# Reading a Heavy-Chain Interface on a PepSY Domain

## The surface under the binder

The surface covered by this binder had two faces: one side of a helix, and the edge of a neighboring beta sheet. The helical face mixed acidic, aromatic and small greasy residues. The strands added more greasy surface, along with some exposed backbone. The target was a bacterial PepSY domain-containing protein, and the binder was an antibody Fv, a heavy chain (H:) paired with a light chain (L:). Nothing here was measured at the bench: the structures and the effects on binding alike are a model's predictions.

The target sequence: MNTGTTSMQGVLTTVSVSGAFLKKCMNDSEKAKYLEENLAALPDCASYAVSHAQGTLTSISYEIDANGNITGISSGTNDPDGKIAKENAERRAKEKKAAEEKAAERRKEKKAEEEKAAERRAERKERMADF

The starting binder, heavy then light: VH: QVKLVESGGGVVQPGRSLRLSCEASGFSVMLSMMHWVRQAPGKGLEWVAVISHFIGDKYYADSVKGRFTISRDNSKNTVFMQMDSLRAEDTAVYYCHRFFKTSKGEKNYWGQGTLVTVSS VL: DIQMTQSPSTLSASVGDRVTITCRASQSISDDLAWYQQKAGKAPKLLIYKASSLQSGVPSRFSGSGSETDFTLTISSLQPDDVATYYCQQDYSLPLTFGQGTKVEIK

Here is the predicted structure of the unmutated complex.
């Protein structure tokens, strides 16, 4: 197994690829592209899993076997009543709303700056036309 | 190379059912947000449904809620859409659609579509 | 639901003309807007993502601009190969929604 570990969305993410599959990729560009395509999608997948896992997600492990079959295993704290998952969903909704509000405020500020600049250009044009 | 192939379209009477399939190659459908988008003849594009990657949460356009069901079979690398209680306004080409963001851009894929005609 | 309104519905121009298509969202969508080209009988093709980023393999005569609610697709010099219908789409929130389309024709 050839293993890489990184943090994706604040969760330790491990990707293990069979040495046998890697050898096939060296001699088969279609298998290499398949591997690359799936690896490129993993950050989006990890982000979604963090947002929707039951309980608090602590790690994700992806395993690619000799035939290129992919499996995912996640681990986290036990949440038999769904309480942690519900609390996490509420927290994520709050965080998303706050981020959206902050991003909207930044865009509003940028738009106001652009409007101010446009007004100054129009005022300059008017003054020049009077001369 | 990434490929999406839709099938299962046809001509059916109102009130009947159809099941569409989207067979994928070059990637795993378990690791993708997989969408259905439709286009009525001579009309624009309309998003229909999505199944989320990994968890498999499902979301639907209001026009199809309660009638259409998206699903997937990871062992066949295939996404399905079960279409029940079909109406004339469901007549469209149905596209399987996949996209995701990367650090260097966006990957965006469409199948060639499958035609569903609902008429008497 | 976020409504996407395109203008114009149909556009006729000569080869070499600068063509501008606009798209307005009913609420802010940040820069989460894509532009698609669709030729008759074919699936849509992505041109622009994130309002202004050119997709790989798309000719540089295509460009996108705008943010929040007002977006523009520009073809700097119309070519015969650009005869198609163009759609904007927001991917800010579900349901994903498309503009009604702009059909571009050569005079």
């Amino acid at each position: 197994m050839n293993t890489g570990t990184t943090s994706m969305q604040g969760v330790l993410t491990t990707v293990s690829v069979s040495g046998a599959f890697l050898k096939k990729c060296m001699n088969d560009s279609e298998k290499a592209k398949y591997l690359e395509e799936n690896l490129a999608a993993l950050p989006d997948c990890a982000s979604y899993a963090v947002s929707h896992a039951q309980g608090t997600l602590t790690s994700i492990s992806y395993e690619i076997d000799a035939n290129g079959n992919i499996t995912g295993i996640s681990s986290g704290t036990n949440d038999p009543d769904g309480k942690i998952a519900k609390e996490n969903a509420e927290r994520r909704a709050k965080e998303k709303k706050a981020a959206e509000e902050k991003a909207a405020e930044r865009r509003k500020e940028k738009k106001a700056e652009e409007e101010k600049a446009a007004e100054r250009r129009a005022e300059r044009k008017e003054r020049m036309a009077d001369f | 190379q990434v490929k999406l192939v839709e099938s299962g379209g046809g001509v059916v009477q109102p009130g009947r059912s159809l099941r569409l399939s989207c067979e994928a190659s070059g990637f795993s459908v378990m690791l993708s947000m997989m969408h259905w988008v439709r286009q009525a003849p001579g009309k624009g594009l309309e998003w229909v449904a999505v199944i989320s990657h990994f968890i498999g949460d499902k979301y639907y356009a209001d026009s199809v809620k309660g009638r259409f069901t998206i699903s997937r079979d990871n062992s066949k690398n295939t996404v399905f859409m079960q279409m029940d209680s079909l109406r004339a306004e469901d007549t469209a080409v149905y596209y399987c659609h996949r996209f995701f963001k990367t650090s260097k851009g966006e990957k965006n894929y469409w199948g060639q579509g499958t035609l569903v005609t609902v008429s008497s | 639901d976020i409504q996407m309104t395109q203008s114009p519905s149909t556009l006729s121009a000569s080869v070499g003309d600068r063509v501008t298509i606009t798209c307005r969202a009913s609420q802010s969508i940040s820069d989460d807007l894509a532009w698609y080209q669709q030729k008759a009988g074919k699936a849509p093709k992505l041109l622009i993502y994130k309002a202004s980023s050119l997709q790989s393999g798309v000719p540089s005569r295509f460009s996108g601009s705008g943010s929040e609610t007002d977006f523009t697709l520009t073809i700097s010099s119309l070519q015969p190969d650009d005869v198609a219908t163009y759609y904007c789409q927001q991917d800010y929130s579900l349901p994903l929604t498309f503009g009604q389309g702009t059909k571009v024709e050569i005079k």

Residues are counted straight along each chain, not by an antibody numbering scheme. On the target, the helical face ran from Glu30 to His52, with Glu37, Cys45 and Tyr48 near its middle. The strand face included Ile60, Tyr62 and the stretch from Ile70 to Ser74. At each step, substitutions were made in the best design so far, and the result was compared with that design.

## CDR-H2 and its neighbors

Step 1 made two substitutions together, H:Y59F in CDR-H2 and H:R98K in CDR-H3. Within the binding region of the binder, H:Y59F/H:R98K was predicted to disfavor binding to the target, by a large margin. The starting design was kept. H:Tyr59 had only grazed the target's Tyr48 and His52, while H:Arg98 had lain against the target's Glu37 and formed a salt bridge with it. The model found no reliable placement for the variant. Lysine keeps the positive charge and phenylalanine keeps the ring, so the contacts did not show which change did the harm.

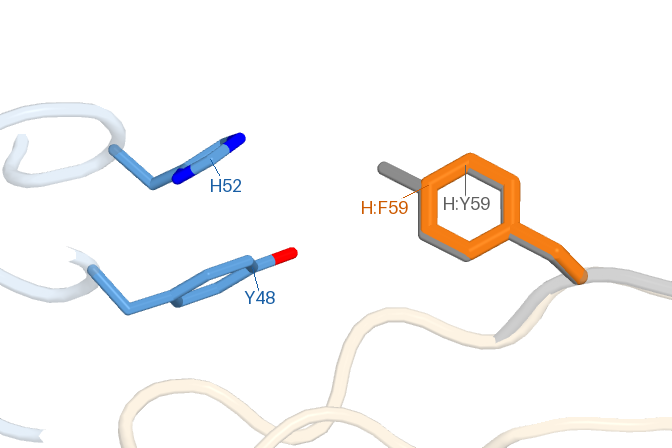
Close-up of H:Y59F near the target's Tyr48 and His52, with the old side chain gray, the new one orange and the target's residues blue. Each close-up shows one of several predicted models, with close polar atoms joined by dashes; the text counts only contacts that most of the models share.

Step 2 paired H:L31Y in CDR-H1 with H:I55S in CDR-H2. Once H:L31Y/H:I55S was in the sequence, affinity was predicted to be much lower, so the best design so far was unchanged. H:Leu31 had nestled among the target's Asn38, Leu42, Cys45 and Ile70, and H:Ile55 had rested on the target's Tyr48. No trustworthy pose came back. Both substitutions put a hydroxyl where a purely greasy side chain had been, which may have suited these contacts poorly, but the two effects could not be separated.

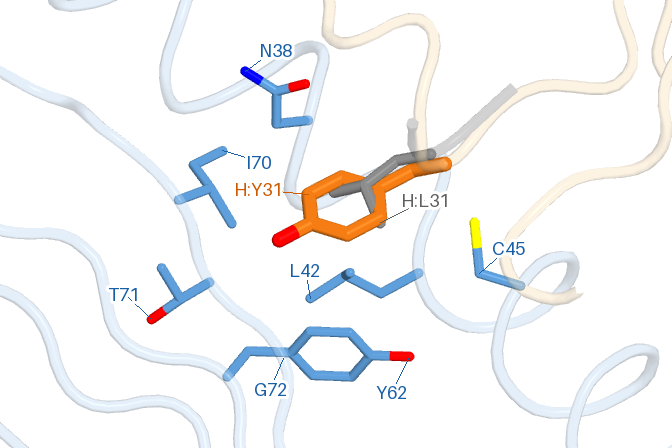
Close-up of H:L31Y, laid onto the earlier design's pose, near the target's Asn38, Leu42, Cys45, Tyr62, Ile70, Thr71 and Gly72.

Step 3 took up position 55 alone, with H:I55V. With H:I55V introduced, the predicted verdict for binding was impairment, and isoleucine stayed. It had packed against the target's Tyr48; the valine variant had no dependable pose. Valine is just as greasy but slightly smaller, so the likely cost was lost contact area.

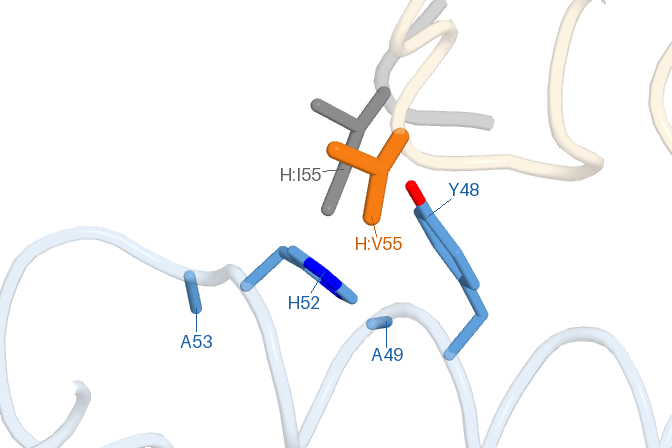
Close-up of H:I55V, laid onto the earlier design's pose, near the target's Tyr48, Ala49, His52 and Ala53.

## The light chain, CDR-H1 and CDR-H2

Step 4 moved to the light chain with L:Y92L in CDR-L3. Within the binding region of the binder, L:Y92L was predicted to have a neutral influence on binding to the target, and it was not carried forward. Neither the tyrosine nor the leucine held a lasting contact with the target, which probably explains why the exchange mattered so little.

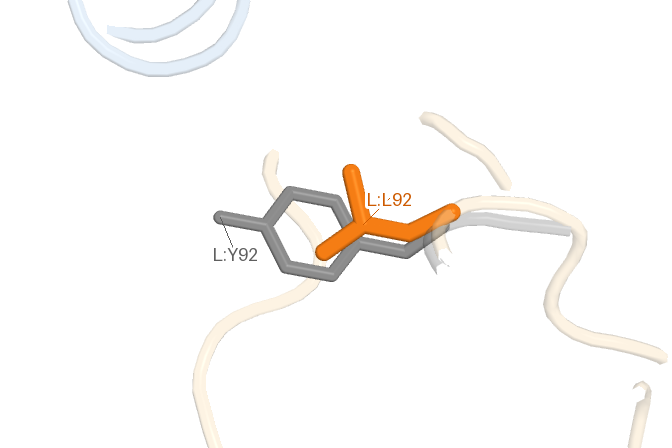
Close-up of L:Y92L, with the old binder laid onto the new pose and no target residue close enough to be drawn.

Step 5 returned to CDR-H1 with H:L31A. Once H:L31A was in the sequence, affinity was predicted to be much lower, and H:Leu31 was retained. The leucine had filled a space lined by the target's Asn38, Leu42, Cys45 and Ile70. The alanine variant could not be placed with confidence. Alanine is nonpolar too, but far smaller, so the probable loss was greasy bulk.

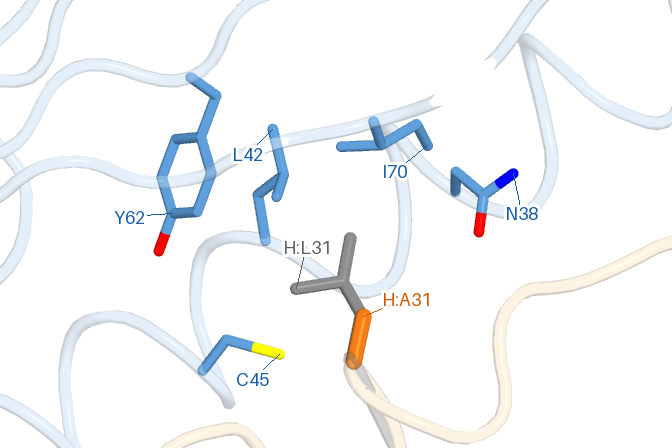
Close-up of H:L31A, laid onto the earlier design's pose, near the target's Asn38, Leu42, Cys45, Tyr62 and Ile70.

Step 6 combined H:D57L in CDR-H2 with L:Y92W in CDR-L3. With H:D57L/L:Y92W introduced, the predicted verdict for binding was a large impairment, and neither substitution was kept. H:Asp57 had hydrogen-bonded to the target's Tyr48, while L:Tyr92 had no steady partner on the target. The variant gave no clear pose. Leucine's side chain cannot hydrogen-bond, so losing that link is a plausible cause, though the tryptophan came along and may have contributed.

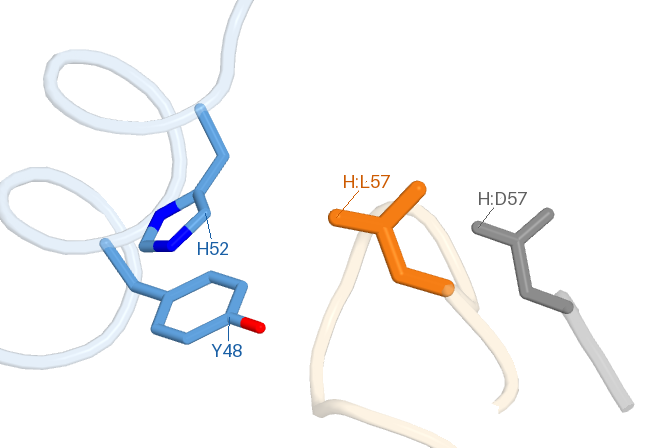
Close-up of H:D57L near the target's Tyr48 and His52.

## CDR-H3 and the helix

Step 7 made one substitution, H:R98D. Within the binding region of the binder, H:R98D was predicted to disfavor binding to the target, and arginine remained in the best design so far. H:Arg98 had packed on the target's Glu37 and bridged to it by charge. The model could not settle the aspartate variant. Aspartate would have set negative against negative, and repulsion is the likely reason.

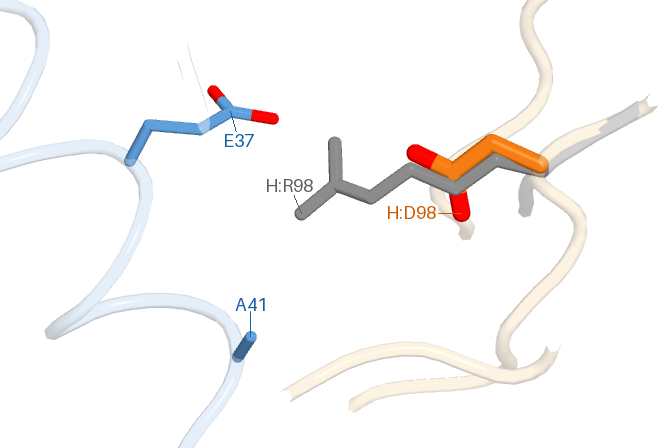
Close-up of H:R98D, laid onto the earlier design's pose, near the target's Glu37 and Ala41.

Step 8 joined H:S28L in CDR-H1 to H:H53N in CDR-H2. Once H:S28L/H:H53N was in the sequence, affinity was predicted to be much lower, and both original residues stayed. H:Ser28 had used its backbone to hydrogen-bond to the target's Asn38 and had touched Ile70. H:His53 had packed on the target's Cys45 and Tyr48. With no dependable pose for the pair, the contacts could not say which substitution was to blame.

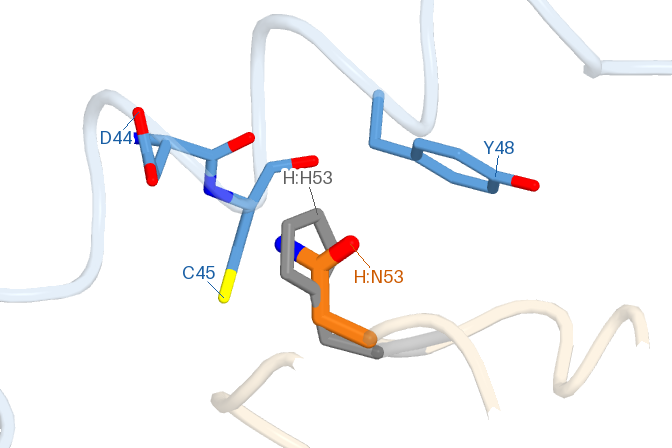
Close-up of H:H53N, laid onto the earlier design's pose, near the target's Asp44, Cys45 and Tyr48.

Step 9 paired H:D57G in CDR-H2 with H:F100L in CDR-H3. With H:D57G/H:F100L introduced, the predicted verdict for binding was impairment, so the pair was set aside. H:Asp57 had held its hydrogen bond to the target's Tyr48, and H:Phe100 had covered the target's Glu37, Ala40 and Ala41. The new pose was unreliable. Glycine has no side chain to bond with, and leucine has no ring; either loss might have counted.

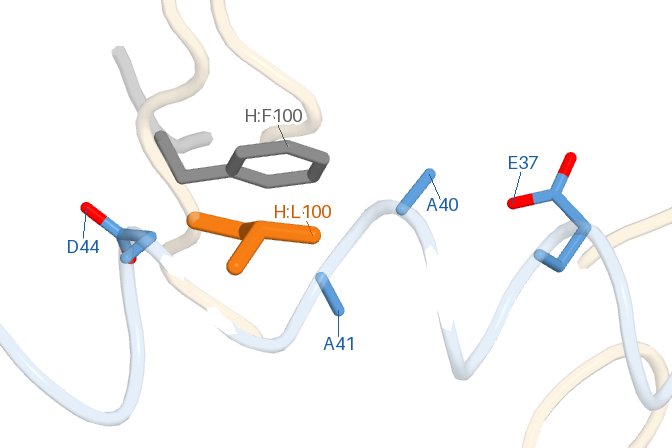
Close-up of H:F100L near the target's Glu37, Ala40, Ala41 and Asp44.

## CDR-H1 at the strands

Step 10 tried H:M30Y in CDR-H1. Within the binding region of the binder, H:M30Y was predicted to favor binding to the target, and it became part of the best design so far. The methionine had made only slight contact with the target's Ile70 and Gly72. The tyrosine packed firmly on Ile70 and Thr71. A broad aromatic ring probably covered this strand edge better than the methionine had.

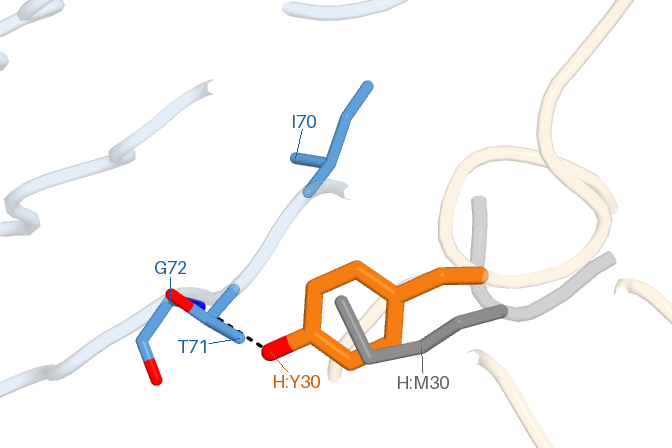
Close-up of H:M30Y near the target's Ile70, Thr71 and Gly72.

## Within the CDR-H3 loop

Step 11, now starting from the design with H:Tyr30, introduced H:T102S. Once H:T102S was in the sequence, affinity was predicted to be lower, and threonine was kept. Neither residue held a steady contact with the target. The whole pose shifted, and H:His53 even gained a side-chain hydrogen bond to the backbone of the target's Asp44. The listed contacts therefore did not explain the loss.

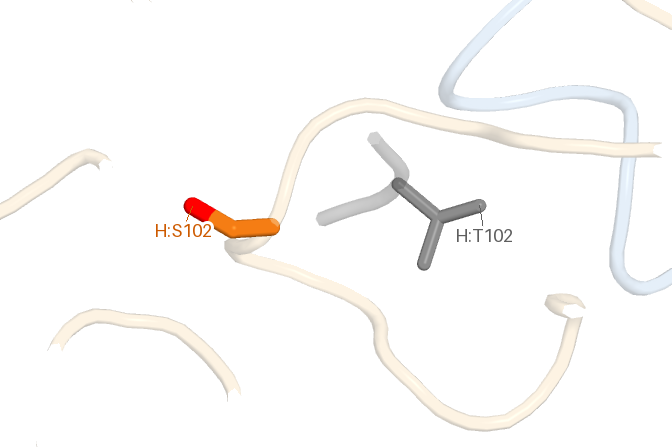
Close-up of H:T102S, with the old binder laid onto the new pose and no target residue close enough to be drawn.

Step 12 tested H:F99Y in the same loop. With H:F99Y introduced, the predicted verdict for binding was impairment, and phenylalanine stayed for the time being. Position 99 had no lasting target contact before or after, although the pose moved. Again, the contacts left the result unexplained.

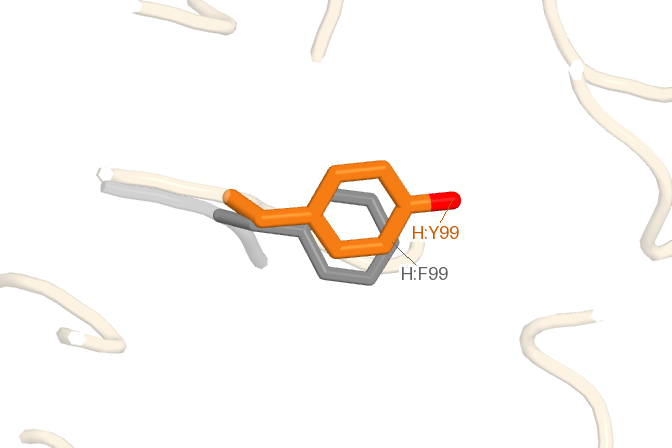
Close-up of H:F99Y, with the old binder laid onto the new pose and no target residue close enough to be drawn.

## CDR-H1 between helix and strands

Step 13 placed H:L31H in CDR-H1. Within the binding region of the binder, H:L31H was predicted to disfavor binding to the target strongly, and leucine was retained. In the best design so far, H:Leu31 had packed on the target's Asn38, Leu42, Tyr62 and Ile70. The histidine variant yielded no firm pose. Histidine is more polar than leucine, a likely poor match for this largely greasy site.

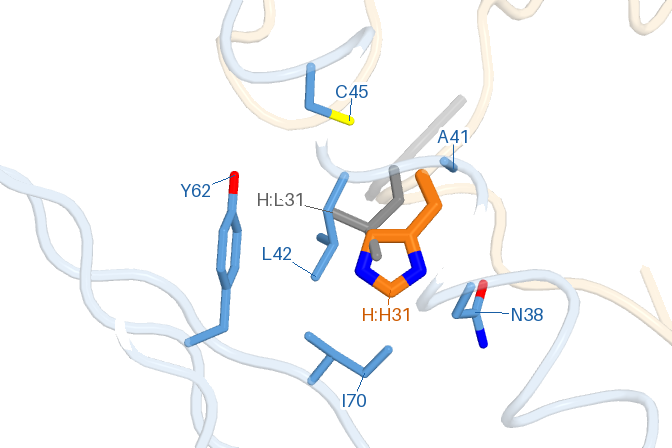
Close-up of H:L31H, laid onto the earlier design's pose, near the target's Asn38, Ala41, Leu42, Cys45, Tyr62 and Ile70.

Step 14 made the substitution H:F27K. Once H:F27K was in the sequence, affinity was predicted to be much lower, and it was not adopted. H:Phe27 had sat loosely beside the target's Tyr34, Glu37 and Asn38. The lysine variant had no confident placement. A positive charge near Glu37 might sound attractive, but losing the aromatic ring probably cost more.

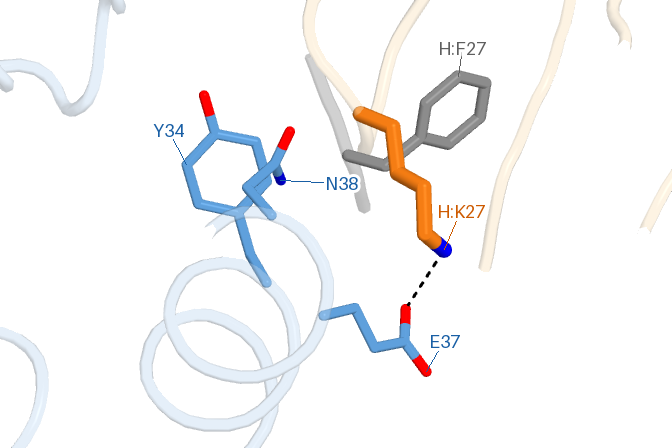
Close-up of H:F27K near the target's Tyr34, Glu37 and Asn38.

Step 15 combined H:S28Y with L:S93G in CDR-L3. With H:S28Y/L:S93G introduced, the predicted verdict for binding was a large impairment, and both serines stayed. H:Ser28 had hydrogen-bonded through its backbone to the target's Asn38; L:Ser93 had no steady target contact. The pose was again uncertain. Tyrosine's bulk may have disturbed the spot held by a small serine, but the pair was never split.

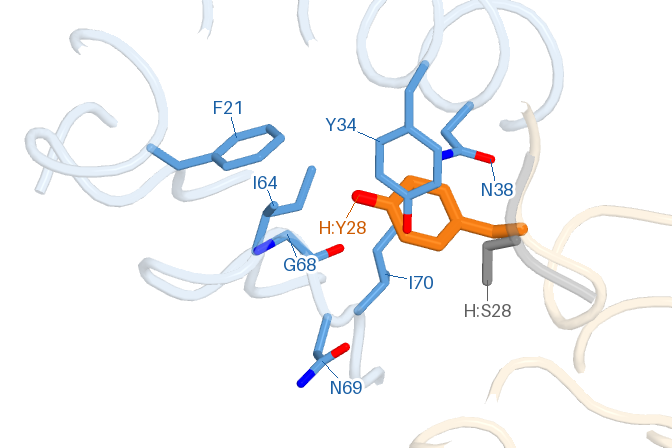
Close-up of H:S28Y, laid onto the earlier design's pose, near the target's Phe21, Tyr34, Asn38, Ile64, Gly68, Asn69 and Ile70.

## CDR-H2 over the helix

Step 16 brought together H:H53N in CDR-H2 and H:F99Y in CDR-H3. Within the binding region of the binder, H:H53N/H:F99Y was predicted to favor binding to the target by a large margin, and both were carried forward. H:His53 had packed on the target's Cys45 and Tyr48. H:Asn53 kept Cys45 and added a side-chain hydrogen bond to the backbone of Asp44. The pose shifted, and H:Phe54 now reached Cys45 as well. H:Tyr99 still had no steady target contact. Since H:F99Y alone had been predicted to hurt, the gain seemed to need asparagine, by itself or in partnership with the tyrosine.

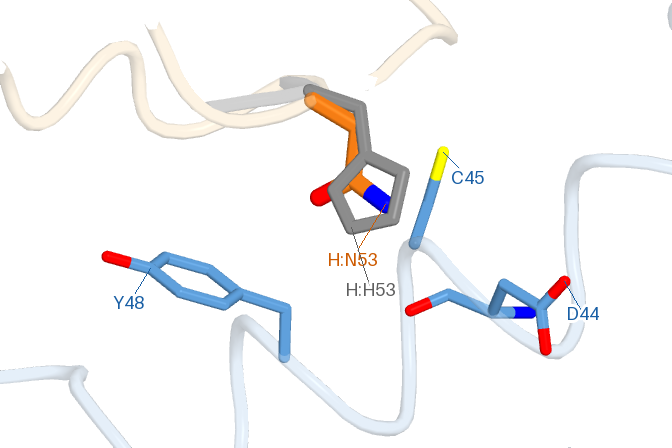
Close-up of H:H53N near the target's Asp44, Cys45 and Tyr48.

Step 17 substituted the neighboring residue, H:S52T. Once H:S52T was in the sequence, affinity was predicted to be lower, and serine was kept. Both serine and threonine packed on the target's Tyr48, so the contacts gave no reason for the drop.

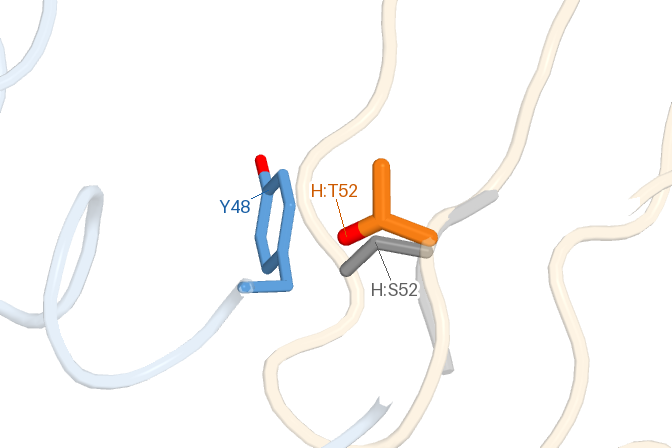
Close-up of H:S52T, with the old binder laid onto the new pose, near the target's Tyr48.

## The final complex

The overall best was the design from step 16, carrying H:M30Y, H:H53N and H:F99Y. It was predicted to bind far better than the start, with a confidently modelled interface.

The final binder, heavy then light: VH: QVKLVESGGGVVQPGRSLRLSCEASGFSVYLSMMHWVRQAPGKGLEWVAVISNFIGDKYYADSVKGRFTISRDNSKNTVFMQMDSLRAEDTAVYYCHRYFKTSKGEKNYWGQGTLVTVSS VL: DIQMTQSPSTLSASVGDRVTITCRASQSISDDLAWYQQKAGKAPKLLIYKASSLQSGVPSRFSGSGSETDFTLTISSLQPDDVATYYCQQDYSLPLTFGQGTKVEIK

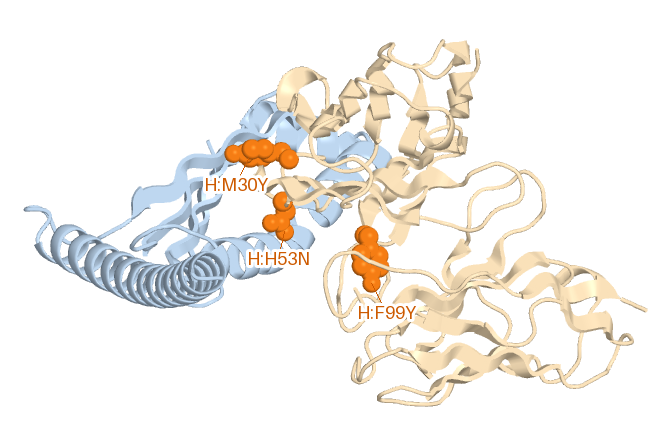
The whole final complex, with the target pale blue, the binder pale orange and the side chains that differ from the start shown as orange spheres.

## What this target wants from a binder

The predictions favored a heavy chain that gripped both helix and strands. At H:31 they favored leucine: alanine and histidine each failed badly alone, and tyrosine failed in a pair. At H:30 they favored tyrosine, which in the final model packed on the target's Ile70, Thr71 and Gly72. H:55 wanted the full size of isoleucine, and H:27 an aromatic ring rather than a charge.

Facing the target's Glu37, H:98 called for a positive charge and certainly not a negative one. Arginine was the safe choice, since lysine was tried only alongside H:Y59F. An aspartate at H:57, bonded to the target's Tyr48, looked worth keeping, as did phenylalanine at H:100 and a small serine at H:28, but replacements there were tested only in pairs.

Asparagine at H:53 came with the largest gain, though only together with H:Y99, and it had failed earlier beside H:S28L. Substitutions at H:52 and H:102 were predicted to hurt for reasons the contacts did not reveal, so even gentle changes there deserve caution. The light chain made no steady contact at the positions tried, and L:Y92L changed little, so the predictions gave more reason to work on the heavy chain.